The target is a bacterial PIN domain-containing protein.

Target sequence: MTVTLVDTGPLVAAIDRGERHHPWARAQLAALLPPLFTCEAVLAEAAYLLRSAGGTGDELFTWLQRGALRVDFSVQGEHEEVGRLFRKYAPRMDFADACMVRMSEKWRDVVVLTLDRDFHFYRRHGRKVIPLLMPG

Starting binder: MSEEEKELAIKIIKKISKNLFELTTDGGKFSSGEIAEKIEEFVEIYKEFEEKPSEKILKKLQKLLEKVS

Backbone model:
Amino acid sequence: MTVTLVDTGPLVAAIDRGERHHPWARAQLAALLPPLFTCEAVLAEAAYLLRSAGGTGDELFTWLQRGALRVDFSVQGEHEEVGRLFRKYAPRMDFADACMVRMSEKWRDVVVLTLDRDFHFYRRHGRKVIPLLMPG
Amino acid sequence: MSEEEKELAIKIIKKISKNLFELTTDGGKFSSGEIAEKIEEFVEIYKEFEEKPSEKILKKLQKLLEKVS
């Protein structure tokens, strides 16, 4: 079973109708098997961006309550490996990216849903390409 | 299980996934707890399908599709 990890860009795009990739993000979320996994760093970024765009961000909590999104990731528990990734790819990799790359290492079959082309450069397990779902 | 039955099961899986996503957004006739239970049921049936496709699993998928349609 392939696990889907969802990054900030697609979450915001799926909720905010004004986003360039809104139709694509909605279609992906509708086609992917629930739950989609994410982390608190991504949720914090998405909440900030949604409010900055004039929305409430309530959909994030509704999707958590209804089981569409799930957070099982603990930075406290994973800090050693997250920190190593964060330093390895400094200064380009931000904190949420480091969490997402670390999450991709916790499943054999994983795909990352993202709008950030920098994920083409990041590696999981040191040298492995991270499978991605991106527009275009 | 025939290839035709496998193709039907895949189509039903895609429709269930789409309907569940719409319910997570709109809610419709279900409470949040009911939607979460349906998602858990779907994940379990899908795991069984990946492990061993069968007519029994296809019938489970058809019944779930009826519930979320």

Every structure and effect described here comes from a computer prediction, and none has been confirmed by experiment.

The first mutant, G27->P, is predicted to bind about as well as the starting binder, our initial working design. The binder's G27 sits in a loop and only grazes the target's R66, so there may be little to lose. The mutant's placement is uncertain, and the glycine stays.

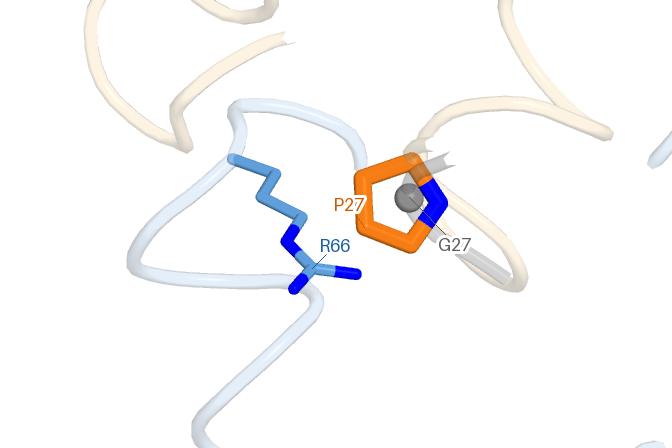
G27->P near the target's R66, with the old side chain in gray, the new one in orange and the target's residues in blue. These views use one predicted model apiece and draw its polar contacts as dashes; some don't hold up in repeat predictions, and the text doesn't count them.

With S32->D, binding would probably be little changed. S32, in the binder's second helix, hydrogen-bonds to the target's Q65 and R66. Aspartate could pair with that arginine, but the modelled pose is too uncertain to tell. The mutation is set aside.

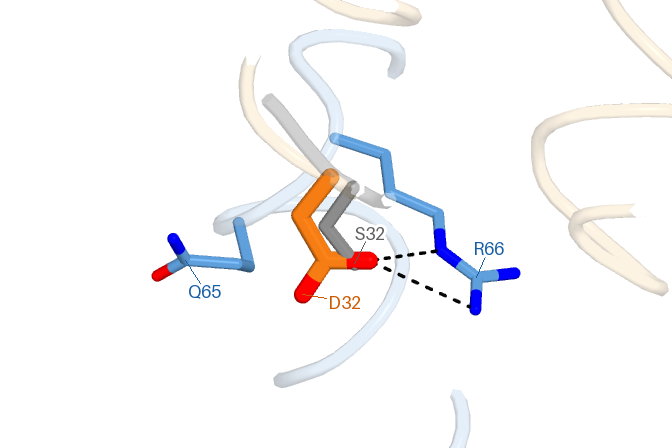
S32->D beside the target's Q65 and R66.

Swapping in L23->Y should leave an equally good binder. This first-helix position hydrogen-bonds to the target's R66 through its backbone, which tyrosine does just as leucine did. A few contacts elsewhere drop out at no apparent cost, and L23 stays.

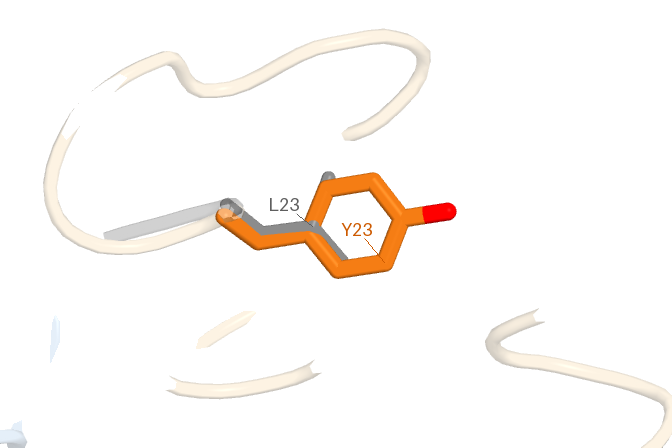
L23->Y, with no target residue close enough to draw.

Against the working design, E50->P ranks lower for predicted binding. The binder's E50 lies against the target's M1 and hydrogen-bonds to its backbone. Proline cannot make that side-chain bond and may distort the second helix, though the mutant has no reliable pose to confirm this.

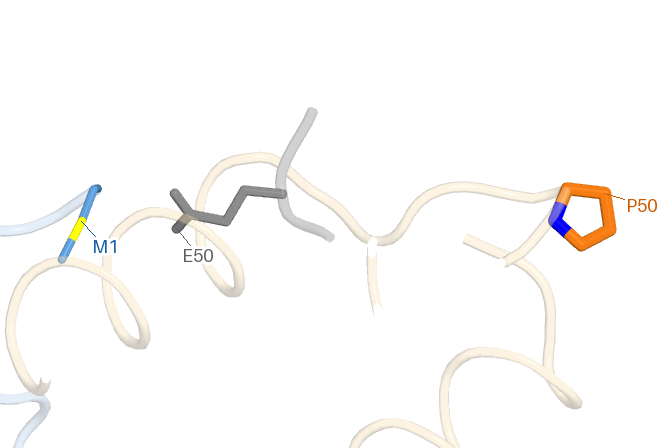
E50->P near the target's M1, overlaid on the working design's pose.

If S17->L is made, binding is expected to improve greatly. Serine, in the first helix, hydrogen-bonds to the backbone of the target's A30 and L32, whereas leucine nestles against A31 and L33. The binder's L20 and T24 also reach the target's P34, while a few other contacts are lost. Covering this nonpolar patch seems to be worth more than serine's hydrogen bonds. This mutant becomes the working design.

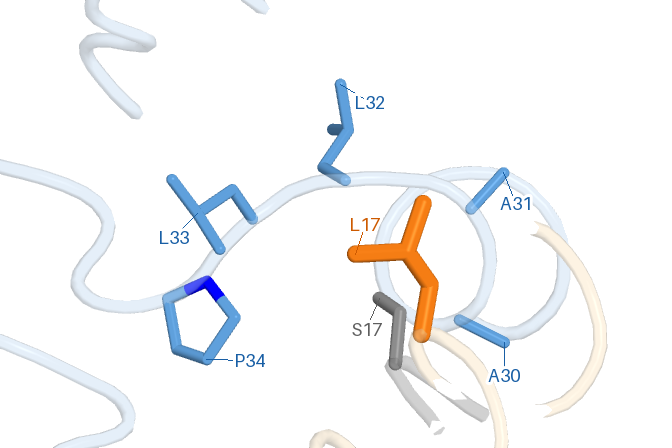
S17->L beside the target's A30, A31, L32, L33 and P34.

Introducing G28->W is predicted to make a much weaker binder. The binder's G28 only brushes the target's R66, and the mutant cannot be placed with confidence. The loop may need glycine's flexibility, or it may lack room for so large a ring.

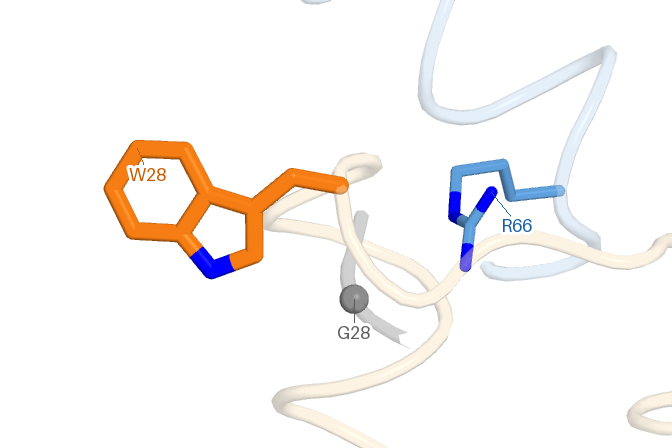
G28->W near the target's R66, overlaid on the working design's pose.

Compared with the working design, F42->A falls far behind in predicted binding. F42 reaches from the second helix to the target's L33. The mutant's pose is uncertain, but a methyl group probably leaves that leucine uncovered and may also loosen the binder's own core.

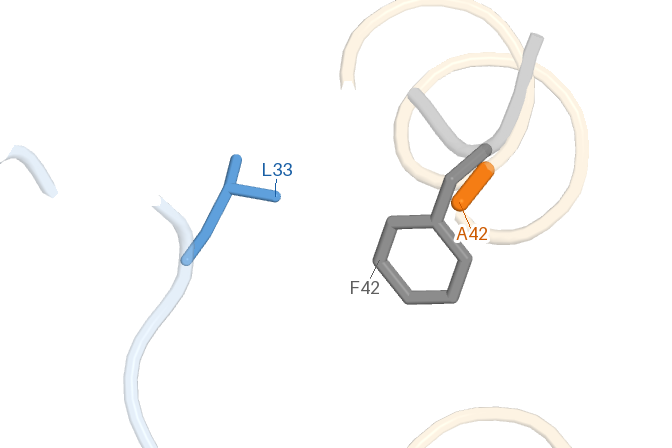
F42->A near the target's L33, overlaid on the working design's pose.

With F30->Y, binding would probably be unaffected. This binder loop residue hydrogen-bonds to the target's R66 through its backbone before and after, and the added hydroxyl finds no partner on the target. F30 stays.

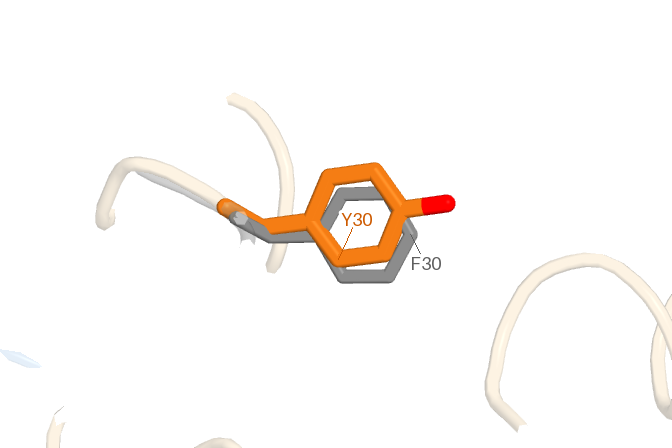
F30->Y, with no target residue close enough to draw.

Swapping in I35->P should weaken binding severely. Proline still touches the target's R66, as isoleucine did, but the interface shifts. The binder's second helix gains contacts, while L17, K18 and L20 in the first lose theirs with the target's A31, A30 and P34. Proline lacks the backbone NH that a helix relies on, so strain in the second helix is a plausible cause.

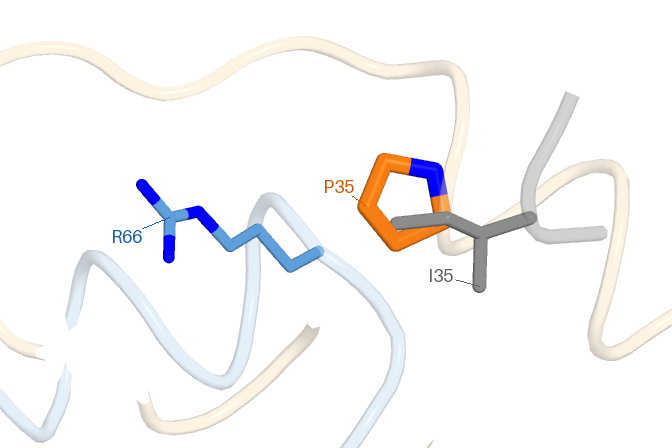
I35->P beside the target's R66.

Set against the working design, L23->D + T25->S + F30->L ranks far lower for predicted binding. The binder's L23 and F30 make backbone hydrogen bonds to the target's R66, and T25 touches and bonds to W63. No dependable pose emerges. Shrinking or charging nonpolar side chains might unsettle this end of the binder, but no single mutation can be blamed.

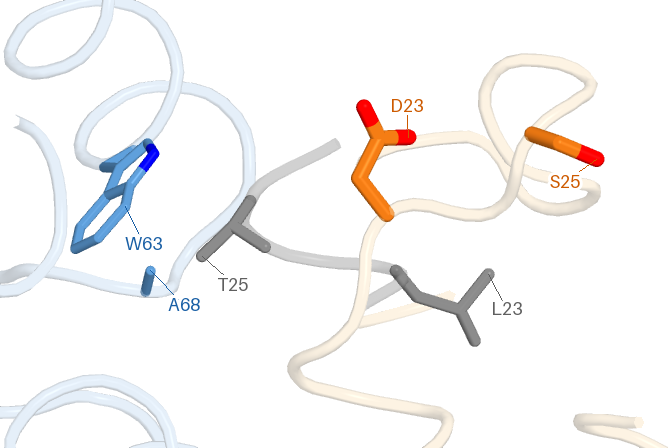
T25->S and L23->D near the target's W63 and A68, overlaid on the working design's pose.

If F21->V + L23->K + T24->L is made, binding is expected to suffer badly. The binder's F21 covers the target's R26, L29 and A30, L23 bonds to R66, and T24 fits against P34, R66, G67 and A68. Valine may be too short and leucine the wrong shape, but with three changes and an uncertain pose these remain guesses.

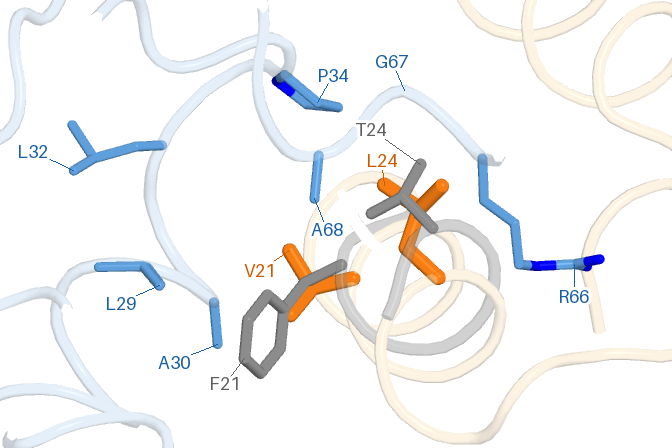
T24->L and F21->V near the target's L29, A30, L32, P34 and R66 to A68, overlaid on the working design's pose.

Bringing in T24->I + T25->V + S32->D should give a stronger binder. I24 gives up threonine's contacts with the target's P34 and G67, lies against W63 and A68, and makes a backbone hydrogen bond to R66. V25 moves from the target's W63 to R26. D32 trades a hydrogen bond to the backbone of Q65 for a salt bridge with R66.

Nonpolar surface and a matched charge both suit this region, but the credit belongs to the set, especially as S32->D alone made no difference earlier. All three mutations enter the working design.

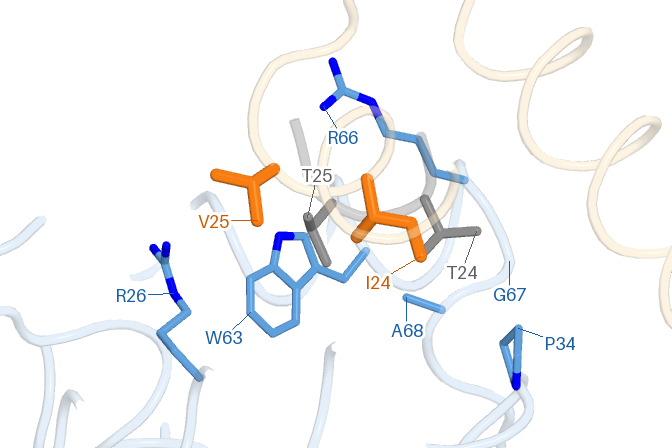
T24->I and T25->V among the target's R26, P34, W63, R66, G67 and A68.

Measured against this new working design, L17->Y is predicted to bind far less well. Leucine now touches only the target's L33, while tyrosine reaches A31, L32 and L33. The broader contact does not explain the loss. Perhaps a rigid ring fits poorly so close to the target's backbone.

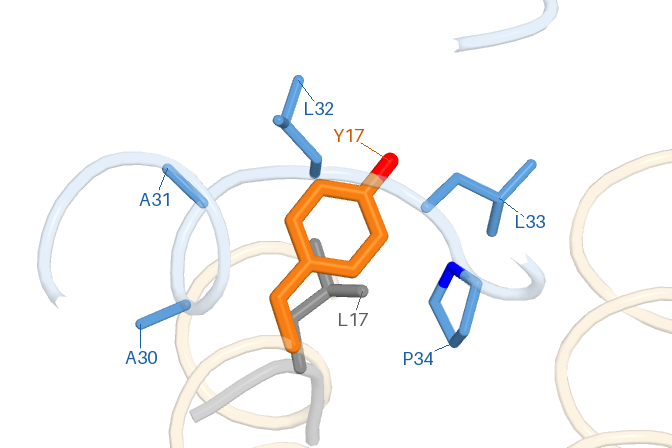
L17->Y beside the target's A30 to P34.

With D26->Y + D32->E + F42->W, binding would probably be badly compromised. Where the binder's D26 hardly met the target's R66, Y26 hydrogen-bonds to R26. E32 keeps the salt bridge to R66, and W42 adds the target's P34 to its contact with L33. Nothing here accounts for the drop, although the larger side chains could be causing strain.

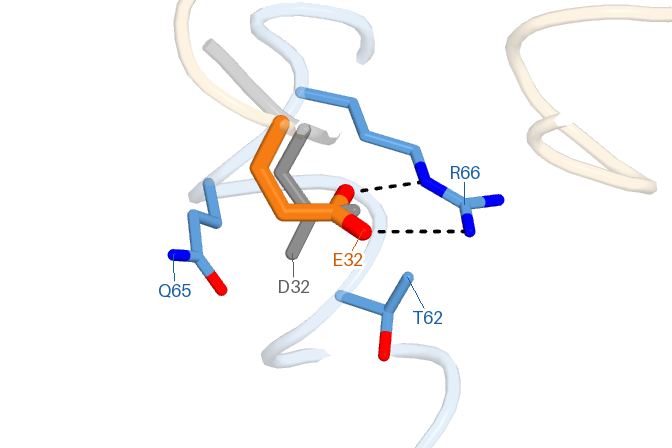
D32->E beside the target's T62, Q65 and R66.

Swapping in F21->L should leave binding about the same. Leucine covers the target's R26, L29 and A30 just as phenylalanine does, which suggests the site needs nonpolar bulk but not necessarily a ring. The working design keeps F21.

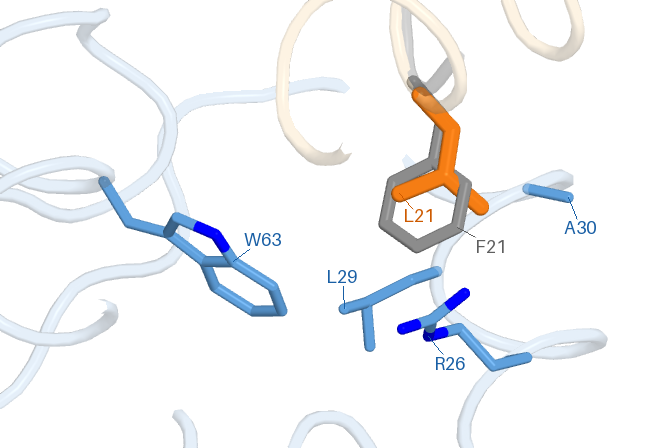
F21->L beside the target's R26, L29, A30 and W63.

In predicted binding, I24->T + V25->L + E40->R ranks level with the working design. T24 preserves isoleucine's contacts with the target's W63, A68 and R66, and L25 reaches W63 as well as R26. Binder position 40 has no lasting target contact with either charge. Isoleucine at 24 therefore looks dispensable in this combination, but the mutations are not kept.

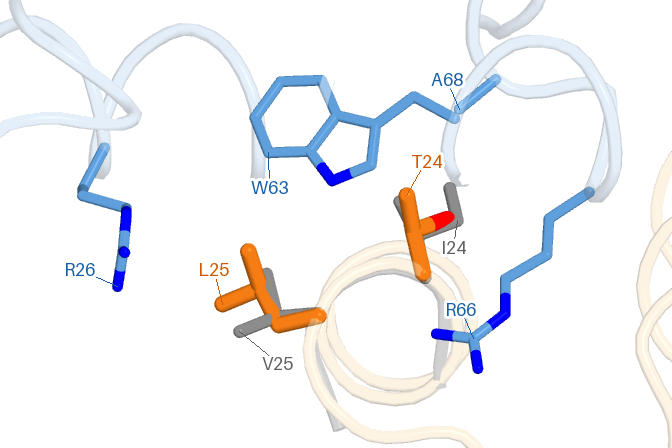
I24->T and V25->L near the target's R26, W63, R66 and A68.

If F21->M + D26->R + E50->F is made, binding is expected to weaken. M21 keeps the target's L29 and A30 but loses R26. The binder's new arginine only skims the target's R66, bringing like charges near each other, and F50 gives up glutamate's hold on M1. Any of these could contribute.

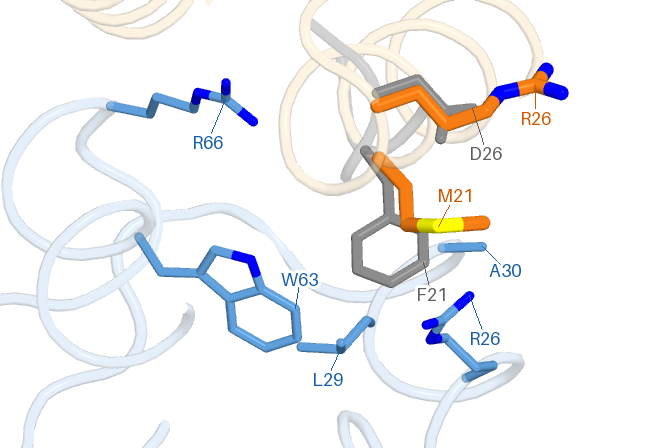
F21->M and D26->R near the target's R26, L29, A30, W63 and R66.

Swapping in L17->K is predicted to strengthen binding. Lysine keeps leucine's contact with the target's L33 and adds L32, without forming a salt bridge. Its flexible hydrocarbon stem may lie along the patch while the charged tip stays in water. That would fit the other results here, with serine too short and tyrosine too bulky and stiff. The mutation is kept.

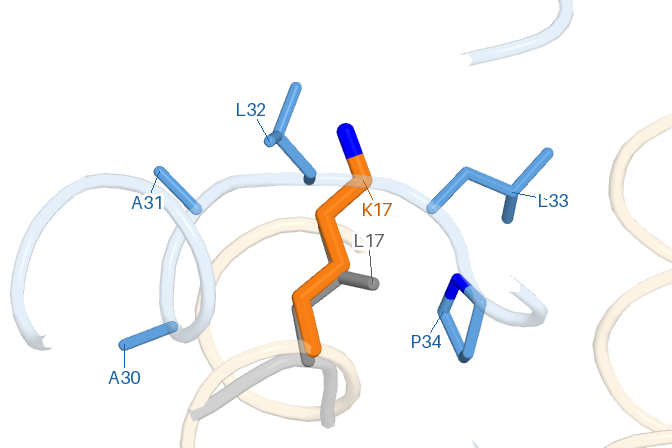
L17->K beside the target's A30 to P34.

This mutant is the best design overall. It differs from the start by S17->K + T24->I + T25->V + S32->D, has a confidently modelled interface, and is predicted to bind far better.

Final binder: MSEEEKELAIKIIKKIKKNLFELIVDGGKFSDGEIAEKIEEFVEIYKEFEEKPSEKILKKLQKLLEKVS

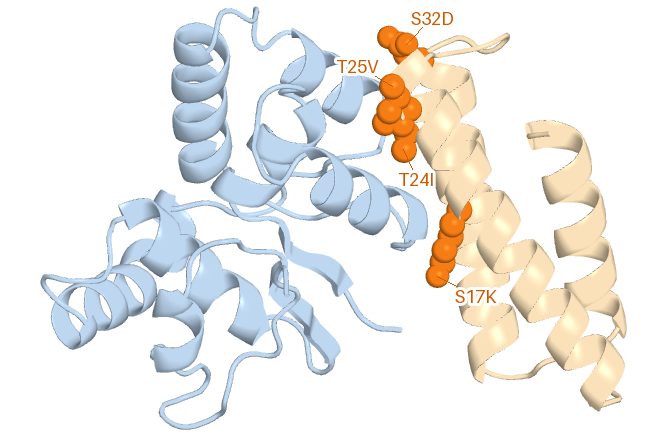
The final complex, with the target in pale blue, the binder in pale orange and the side chains that differ from the start as orange spheres.

For this target, the predictions favor covering the nonpolar stretch around its L32, L33 and P34. That calls for a flexible aliphatic chain at binder position 17, with lysine the best tried, and phenylalanine at 42, flanked by I39 and Y46. Position 21 suits phenylalanine or leucine over the target's R26, L29 and A30. Near the target's W63 and R66, the favored binder set is I24, V25 and D32, with I35 and A36 also against the arginine, though 24 and 25 allow some variation. The binder's V43, Y46 and E50 hold the target's M1.

The predictions argue against proline at binder positions 35 and 50, tryptophan at 28, tyrosine at 17 and alanine at 42. Extra contacts alone are a poor guide, since bulky side chains can touch more of this target and still lower predicted binding.